A minibinder against a Bacteroidota NADH dehydrogenase

The starting design was a 68-residue binder with four helices, the first three of which lay against the target, an NADH dehydrogenase sequence from Bacteroidota that may represent a single domain. Nothing was measured at the bench: every structure and outcome here was computed.

The target sequence was: MQTPYDYIFSNFKGSEEELIPLLQKVQNEFGFLSEESMKAIAKFTKVPLSNIYGVATFYAQFRFKPKGKNHIMICRGTACHVKGAPRILEEIESQLKIKEGETTDDLEYSVESVACIGACSLAPCIMINEKVAANLTPQKVKELFIKHTK

The starting binder sequence was: SVDALIRLAIDLPKEFRPRAMYMIELRERGRLSRRRAERLERRMLREYRDRESRRAMRRFFDELERAN

Folding the sequences together gives this model.
């Protein structure tokens, strides 16, 4: 029986050596590697699902949860750390009720630590999509997310 | 069915597909309540005003509720 993934797989033979290109194609089409997508790849390639997850988790490029509508990046560099980035991250996690690397249940926010967002002079700061929120305090973080907490 | 939901998700605008696929995943895990689904539908419909996109979204959400 045909699957909804047939159009993605149409240029592939279904062999194990195609696993990385298949994972990349699926992520490009859907933005992340869903459980259903991983099952479809396993069926198509005849590779056990656990092996596919092992491969996919080894490479940093693969995502297993979608980005939220508002994707938050926070710098974990040493200069930002000294200026209070850990406290800012803790407040974000508290306000959004998620941990770093997660997406809120309403799909509005996701949080990611990065090595540098390129705005160290404005630390402690975050980037929300492509906009920087500078000179943050825990109180400013609360104000940014007040609608989400209700 | 899951396959039917995924086929409808593919017909959505590409920027919308990740959220549609995540809703399918939440539903299959029993983590998509009616209230949560309705909230997500309202937010997504606010982003897309053109007639074809809204029609495709409606078909997706109708199928999402059919198993109930």
């Amino acid at each position: 029986m045909q699957t909804p993934y047939d159009y993605i797989f149409s240029n592939f033979k279904g062999s194990e050596e195609e696993l990385i290109p298949l994972l990349q194609k699926v992520q490009n089409e859907f933005g992340f590697l869903s459980e259903e997508s991983m099952k479809a790849i396993a069926k198509f390639t005849k590779v056990p699902l656990s092996n596919i997850y092992g491969v996919a988790t080894f490479y940093a490029q693969f995502r297993f949860k979608p980005k939220g509508k508002n994707h938050i990046m926070i710098c974990r560099g040493t200069a930002c750390h000294v200026k209070g980035a850990p406290r800012i991250l803790e407040e974000i996690e508290s306000q959004l009720k998620i941990k770093e690397g997660e997406t809120t249940d309403d799909l509005e926010y996701s949080v990611e630590s990065v090595a540098c967002i390129g705005a160290c002079s404005l630390a402690p700061c975050i980037m929300i999509n492509e906009k920087v929120a500078a000179n943050l305090t825990p109180q400013k973080v609360k104000e940014l997310f007040i609608k989400h907490t209700k | 069915s899951v396959d039917a939901l995924i086929r409808l998700a593919i017909d959505l605008p590409k920027e919308f597909r990740p959220r549609a696929m995540y809703m399918i995943e939440l539903r299959e895990r029993g983590r998509l309540s009616r209230r949560r689904a309705e909230r997500l539908e309202r937010r997504m419909l606010r982003e897309y005003r053109d007639r074809e996109s809204r029609r495709a979204m409606r078909r997706f959400f109708d199928e999402l509720e059919r198993a109930n």

On the binder's first helix, I6 and I10 covered a patch formed by the target's P4, Y5, Y7 and F30. On the second, P18, M21 and Y22 gathered around the target's F32, and R17 and R29 formed salt bridges with its E29 and E35. The third helix faced a loop carrying the target's acidic D105, D106 and E108. Mutations below always refer to the binder.

We began with D3A+R19Q, in the first and second helices. Carrying these mutations, the complex was predicted to be far less stable than the starting one. D3 had rested against the target's P4 and R19 against its L107, but the variant could not be placed reliably, so we had no new contacts to explain the drop.

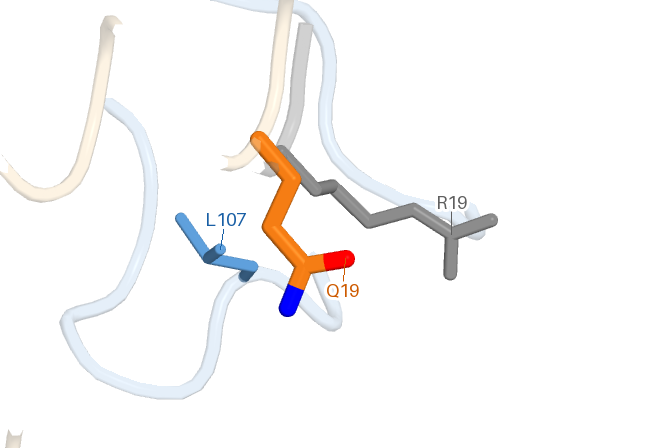
R19Q laid onto the earlier pose beside the target's L107, with the old side chain in gray, the new one in orange and target residues in blue. Throughout, dashed lines are the polar contacts of just the one model drawn; the discussion ignores those that don't recur across predictions.

The next design, D3A+A67Q, paired the same first-helix mutation with one in the fourth helix. According to the structural model, it greatly decreased binding. A67 had made no lasting contact with the target, and again the docking was too uncertain to interpret.

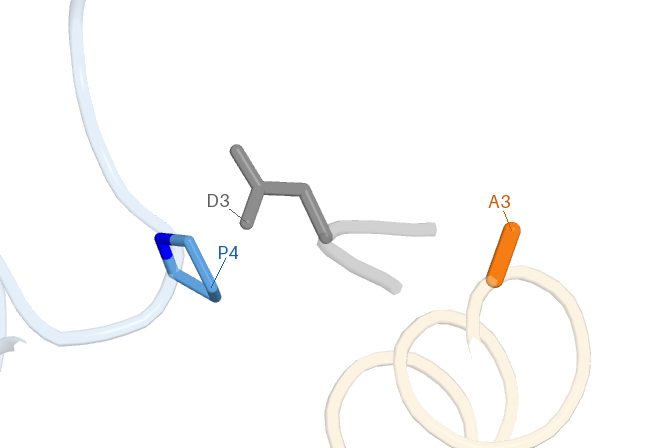
D3A laid onto the earlier pose, with the target's P4.

D11E+R49E changed the first helix and the loop after the third. Modeling suggested that the binder lost much of its affinity. Neither original residue had consistently touched the target, and no trustworthy arrangement emerged, leaving the cause open. We still had the starting design as our reference.

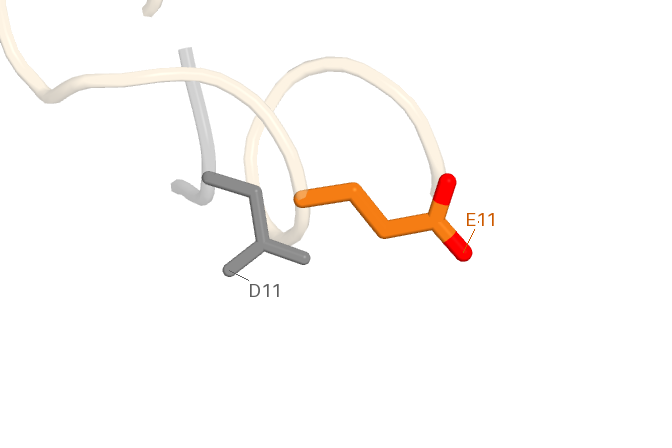
D11E laid onto the earlier pose, with no target residue near enough to draw.

With R19Q+R36L, in the second and third helices, binding was expected to increase over the starting design. Q19 lay against the target's L107, as the arginine had. L36 gave up a salt bridge and a backbone hydrogen bond to the target's D105 and instead leaned on D105 and D106. The binder's R39 took over from R43 in pairing with D106. Perhaps this acidic loop had enough arginines nearby to spare one, though either mutation could have supplied the gain. This became the best design so far.

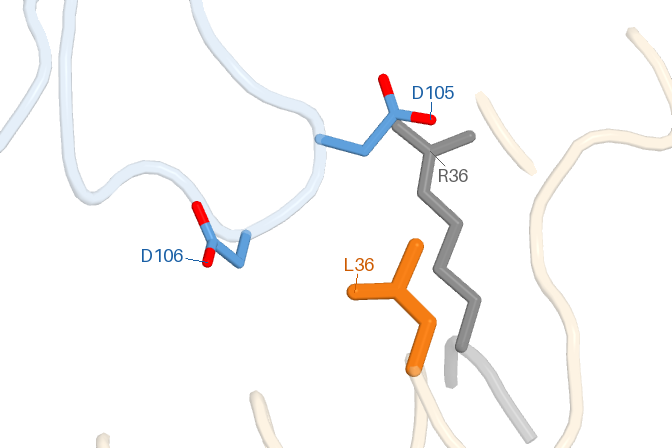
R36L with the target's D105 and D106.

Onto it went Y48A+M57I, in the loop after the third helix and in the fourth helix. The modeled complex appeared more stable than the best design so far. Neither position engaged the target before or after, and the binder's L36 and L40 actually lost touch with the target's D105 and D106, respectively. The contacts did not explain the gain; an effect on the binder's own fold was one possibility. We carried both mutations forward.

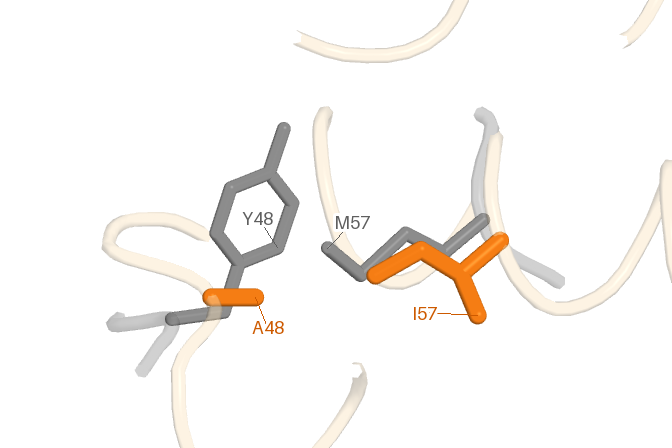
Y48A and M57I, with no target residue near enough to draw.

E25V+L36V put valines in the second and third helices and, according to the model, sharply decreased binding. E25 had hydrogen-bonded to the backbone of the target's E35. Valine has no side-chain group able to do that, and it settled against the target's F32, while V36 stayed on D106. The lost bond may have mattered, as may valine's modest tendency to form helices. The pair was dropped.

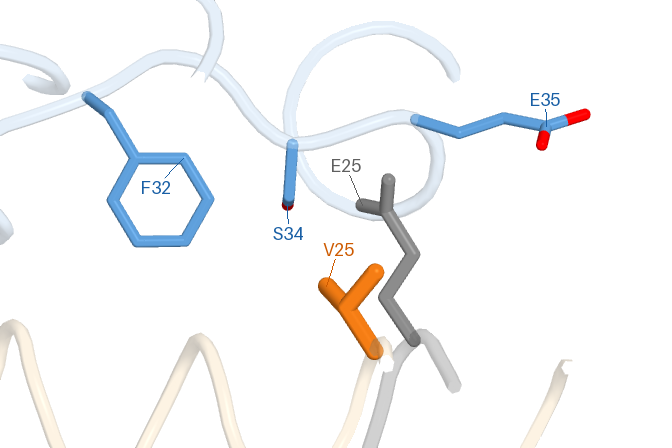
E25V with the target's F32, S34 and E35.

Upon Q19R+E47W, which restored the second-helix arginine and altered the end of the third helix, modeling suggested that the binder lost affinity. Position 19 touched the target's L107 either way. E47 had formed a salt bridge with the target's K69, whereas tryptophan merely lay against it. Losing that charge pair was a plausible cause, but the returning arginine could also have contributed.

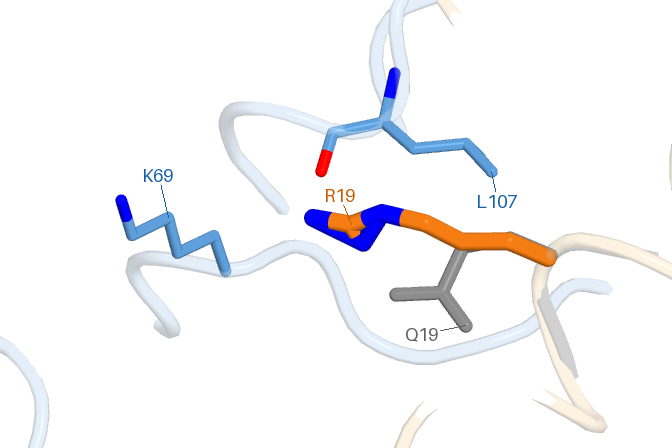
Q19R with the target's K69 and L107.

For I6G+L36Y, in the first and third helices, binding was expected to fall far below the best design so far. I6 had nestled among the target's P4, Y5 and E36, and glycine only grazed P4. Y36 kept contact with the target's D106 and added a hydrogen bond to its backbone. Glycine seemed the likelier culprit, since it removes a nonpolar side chain and tends to loosen a helix.

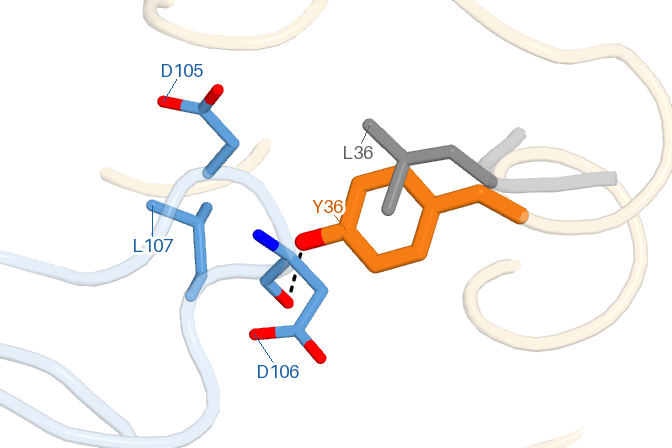
L36Y with the target's D105, D106 and L107.

Carrying Q19V+R43H, in the second and third helices, the predicted complex was much less stable. V19 still met the target's L107. R43 had formed a salt bridge with the target's E108, but histidine, shorter and mostly uncharged, held no regular contact. The binder's R39 switched its salt bridge from D106 to E108, and its E47 lost the one to K69. Disruption of this charged network may have been the cost.

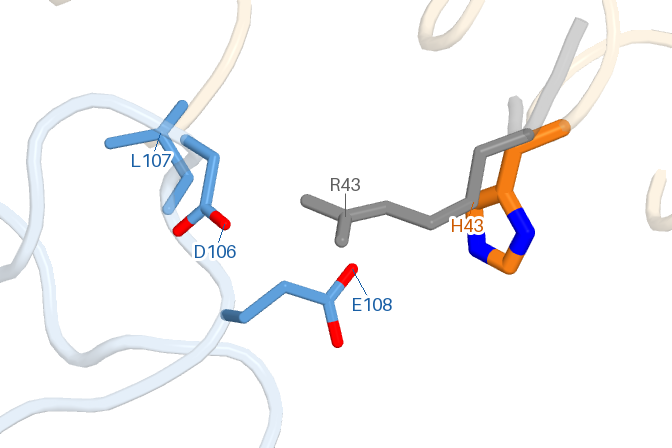
R43H with the target's D106, L107 and E108.

Then came R29K+A67Q, at the end of the second helix and in the fourth. According to the structural model, it increased binding. K29 preserved the arginine's salt bridge to the target's E35, although it sat near the target's positive K65, and Q67 stayed clear of the interface. Elsewhere, the binder's P18 regained an earlier contact with F32, and its Y22 formed a hydrogen bond to the backbone of T103. A better-seated second helix might account for the gain, without telling us which mutation caused it. This was now the best design so far.

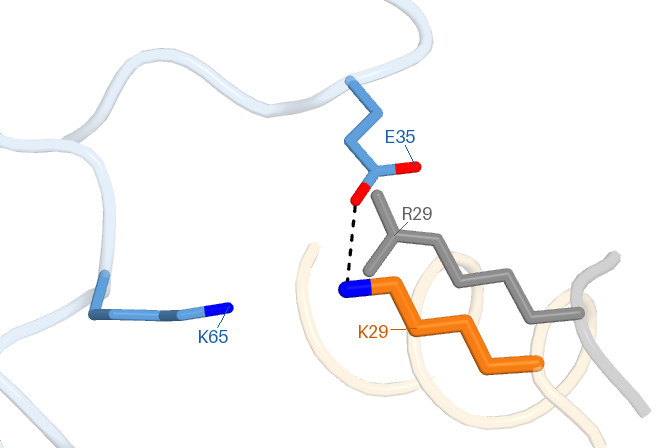
R29K with the target's E35 and K65.

Modeling suggested that, upon M21E+E47Y in the second and third helices, the binder lost a great deal of affinity. M21 had lain on the target's F30 and F32. Glutamate kept those neighbors and added hydrogen bonds to Y5 and S34, but it put a charge against aromatic rings, where shedding water is probably expensive. Y47 scarcely reached the target's K69, so that salt bridge went too. Extra hydrogen bonds were no guarantee of improvement.

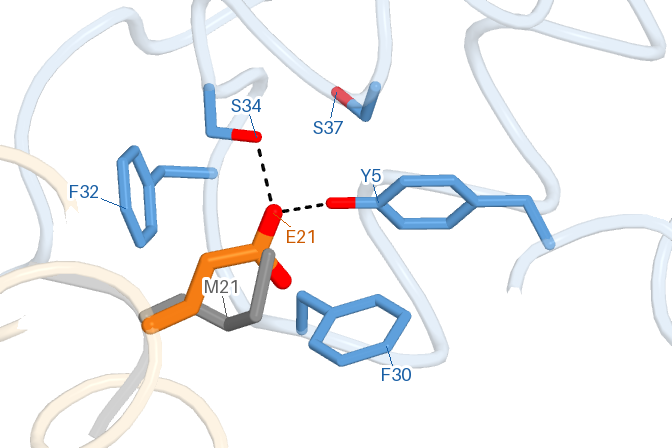
M21E with the target's Y5, F30, F32, S34 and S37.

With D3A+D11E, both in the first helix, binding was expected to stay about level with the best design so far, which we kept. Alanine touched the target's P4 as aspartate had, and position 11 remained off the interface. Both mutations had appeared in early designs that fared badly, so their effects seemed to depend on the accompanying mutations or the background.

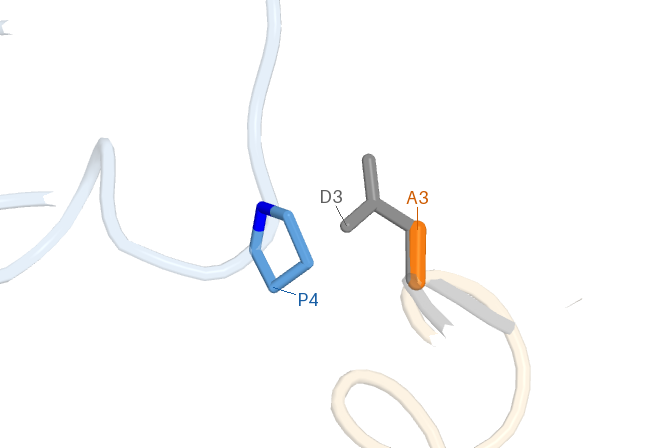
D3A with the target's P4.

Carrying I10R+R17Q, in the first and second helices, the complex appeared far less stable in the model. I10 had fitted against the target's P4, Y7 and F30. Arginine lost P4, hydrogen-bonded to Y7 and paired with E29. Meanwhile Q17 only brushed E29, giving up R17's salt bridge there and its contact with F30. Moving the positive charge onto a nonpolar patch was apparently a poor exchange.

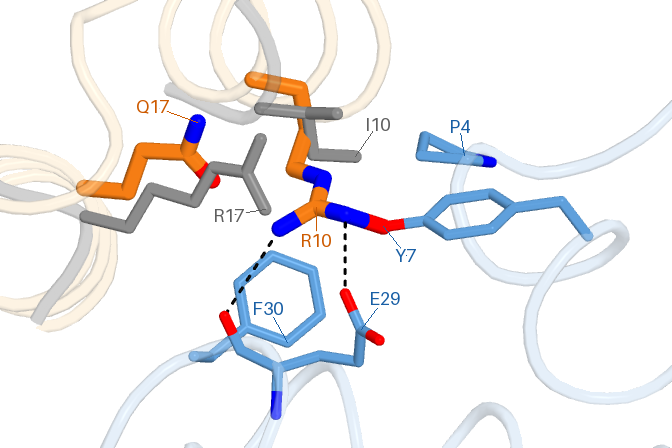
I10R and R17Q with the target's P4, Y7, E29 and F30.

According to the model, I6M+Y22K, also in the first and second helices, greatly decreased binding. Methionine kept isoleucine's partners, the target's P4, Y5 and E36. Lysine still reached the target's P66 and L107, but lost the tyrosine's contact with F32 and its hydrogen bond to T103, and brought a positive charge near K65. The contacts therefore pointed mainly to the missing aromatic ring and to repulsion.

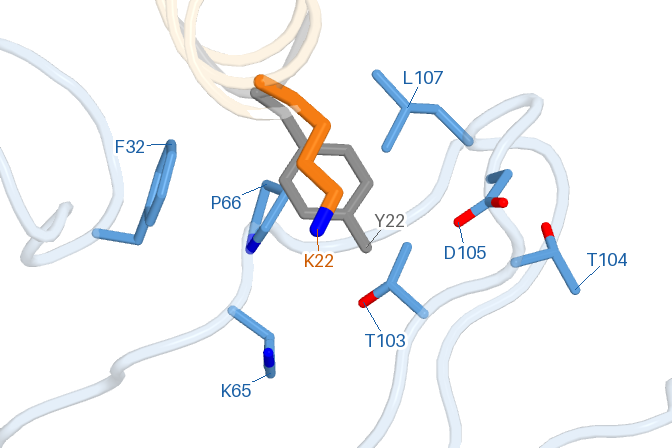
Y22K with the target's F32, K65, P66, T103, T104, D105 and L107.

With M21I+L36W, in the second and third helices, modeling suggested a loss of affinity. The branched isoleucine touched the target's F32 but no longer F30, which the longer methionine had reached. W36 traded the target's D105 for L107 and hydrogen-bonded to the backbone of D106. The binder's P18 also lost F32 and its Y22 lost T103, suggesting that the second helix fitted less well.

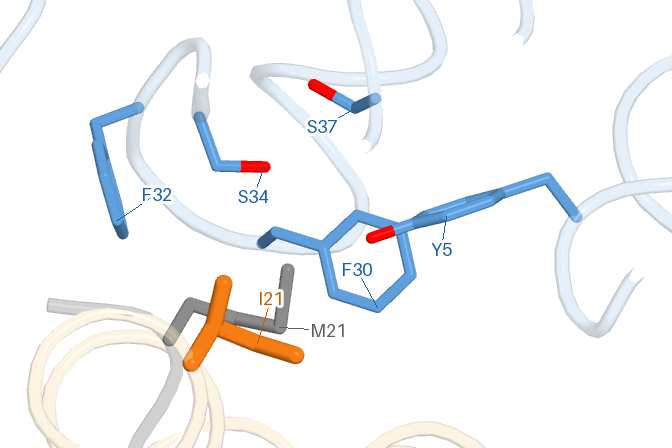
M21I with the target's Y5, F30, F32, S34 and S37.

For I6D+K14F, in the first helix and at the start of the second, binding was expected to decrease steeply. Aspartate kept the target's P4, lost Y5, and placed a negative charge beside E36, where isoleucine had fitted without repulsion. Position 14 shifted from the target's E29 to N28. As with glycine, the result was consistent with position 6 needing nonpolar bulk.

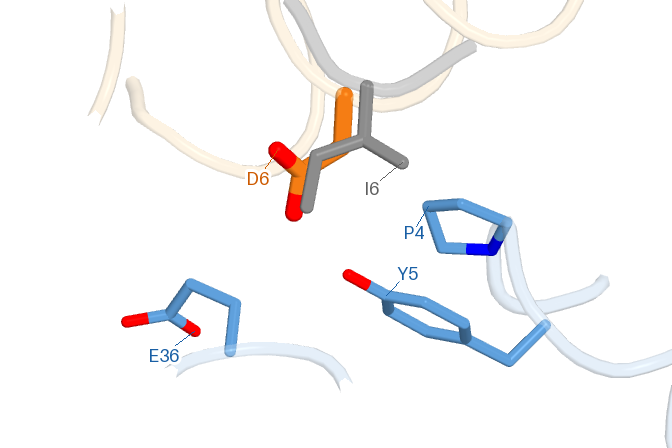
I6D with the target's P4, Y5 and E36.

Carrying I10T+R43K, in the first and third helices, the modeled complex was far less stable than the best design so far. The smaller, more polar threonine kept the target's Y7 and F30 but lost P4. Lysine retained the salt bridge to the target's E108, but lost the arginine's contact with L107 and its hydrogen bonds to the backbone of D106 and L107. Arginine's broad guanidinium group may have offered more than charge alone.

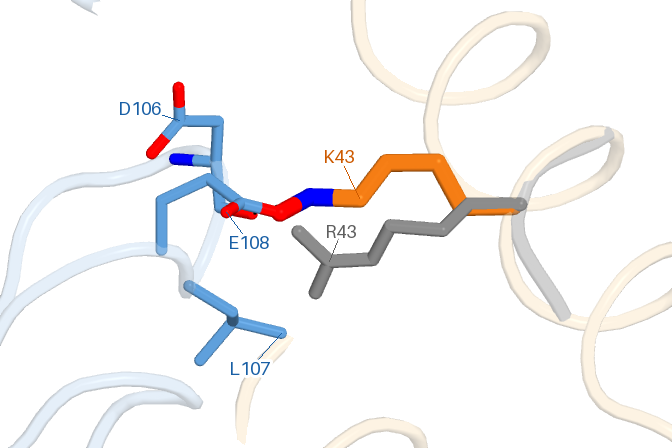
R43K with the target's D106, L107 and E108.

The best design overall thus carried R19Q+R29K+R36L+Y48A+M57I+A67Q. It was predicted to bind far better than the starting design, with a confidently modeled interface.

Its sequence was: SVDALIRLAIDLPKEFRPQAMYMIELREKGRLSRRLAERLERRMLREARDRESRRAIRRFFDELERQN

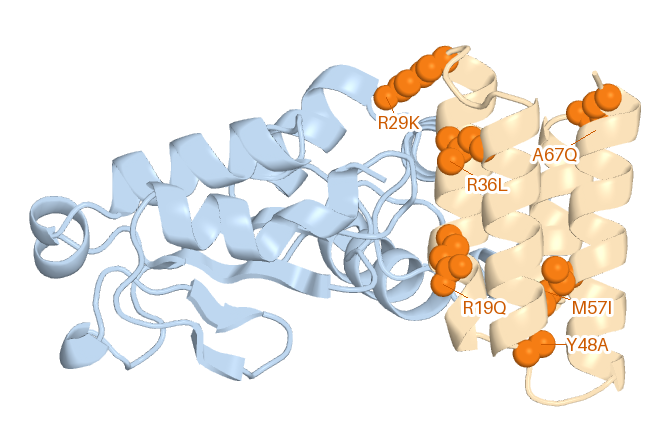
The whole final complex, with the target in pale blue, the binder in pale orange and side chains that differ from the start as orange spheres.

So what did this target want? Mutations always came in pairs, so each preference is an inference. The predictions favored a nonpolar center: isoleucines at binder positions 6 and 10 over the target's P4, Y5, Y7 and F30, methionine at 21 spanning F30 and F32, and tyrosine at 22 among F32, P66 and L107. Around it they favored matched charges and backbone hydrogen bonds, with R17 facing the target's E29, E25 bonding to the backbone of E35, K29 pairing with E35, R43 gripping the loop from D106 to E108, and E47 meeting K69. Glutamine at 19 and leucine at 36 suited the edge near L107 and D106.

The predictions argued against putting charges into that center, shrinking its side chains, or replacing the surrounding charge pairs with neutral residues, even when new hydrogen bonds appeared. They also favored keeping an eye on positions away from the interface, since changing 48 and 57 together helped without either touching the target.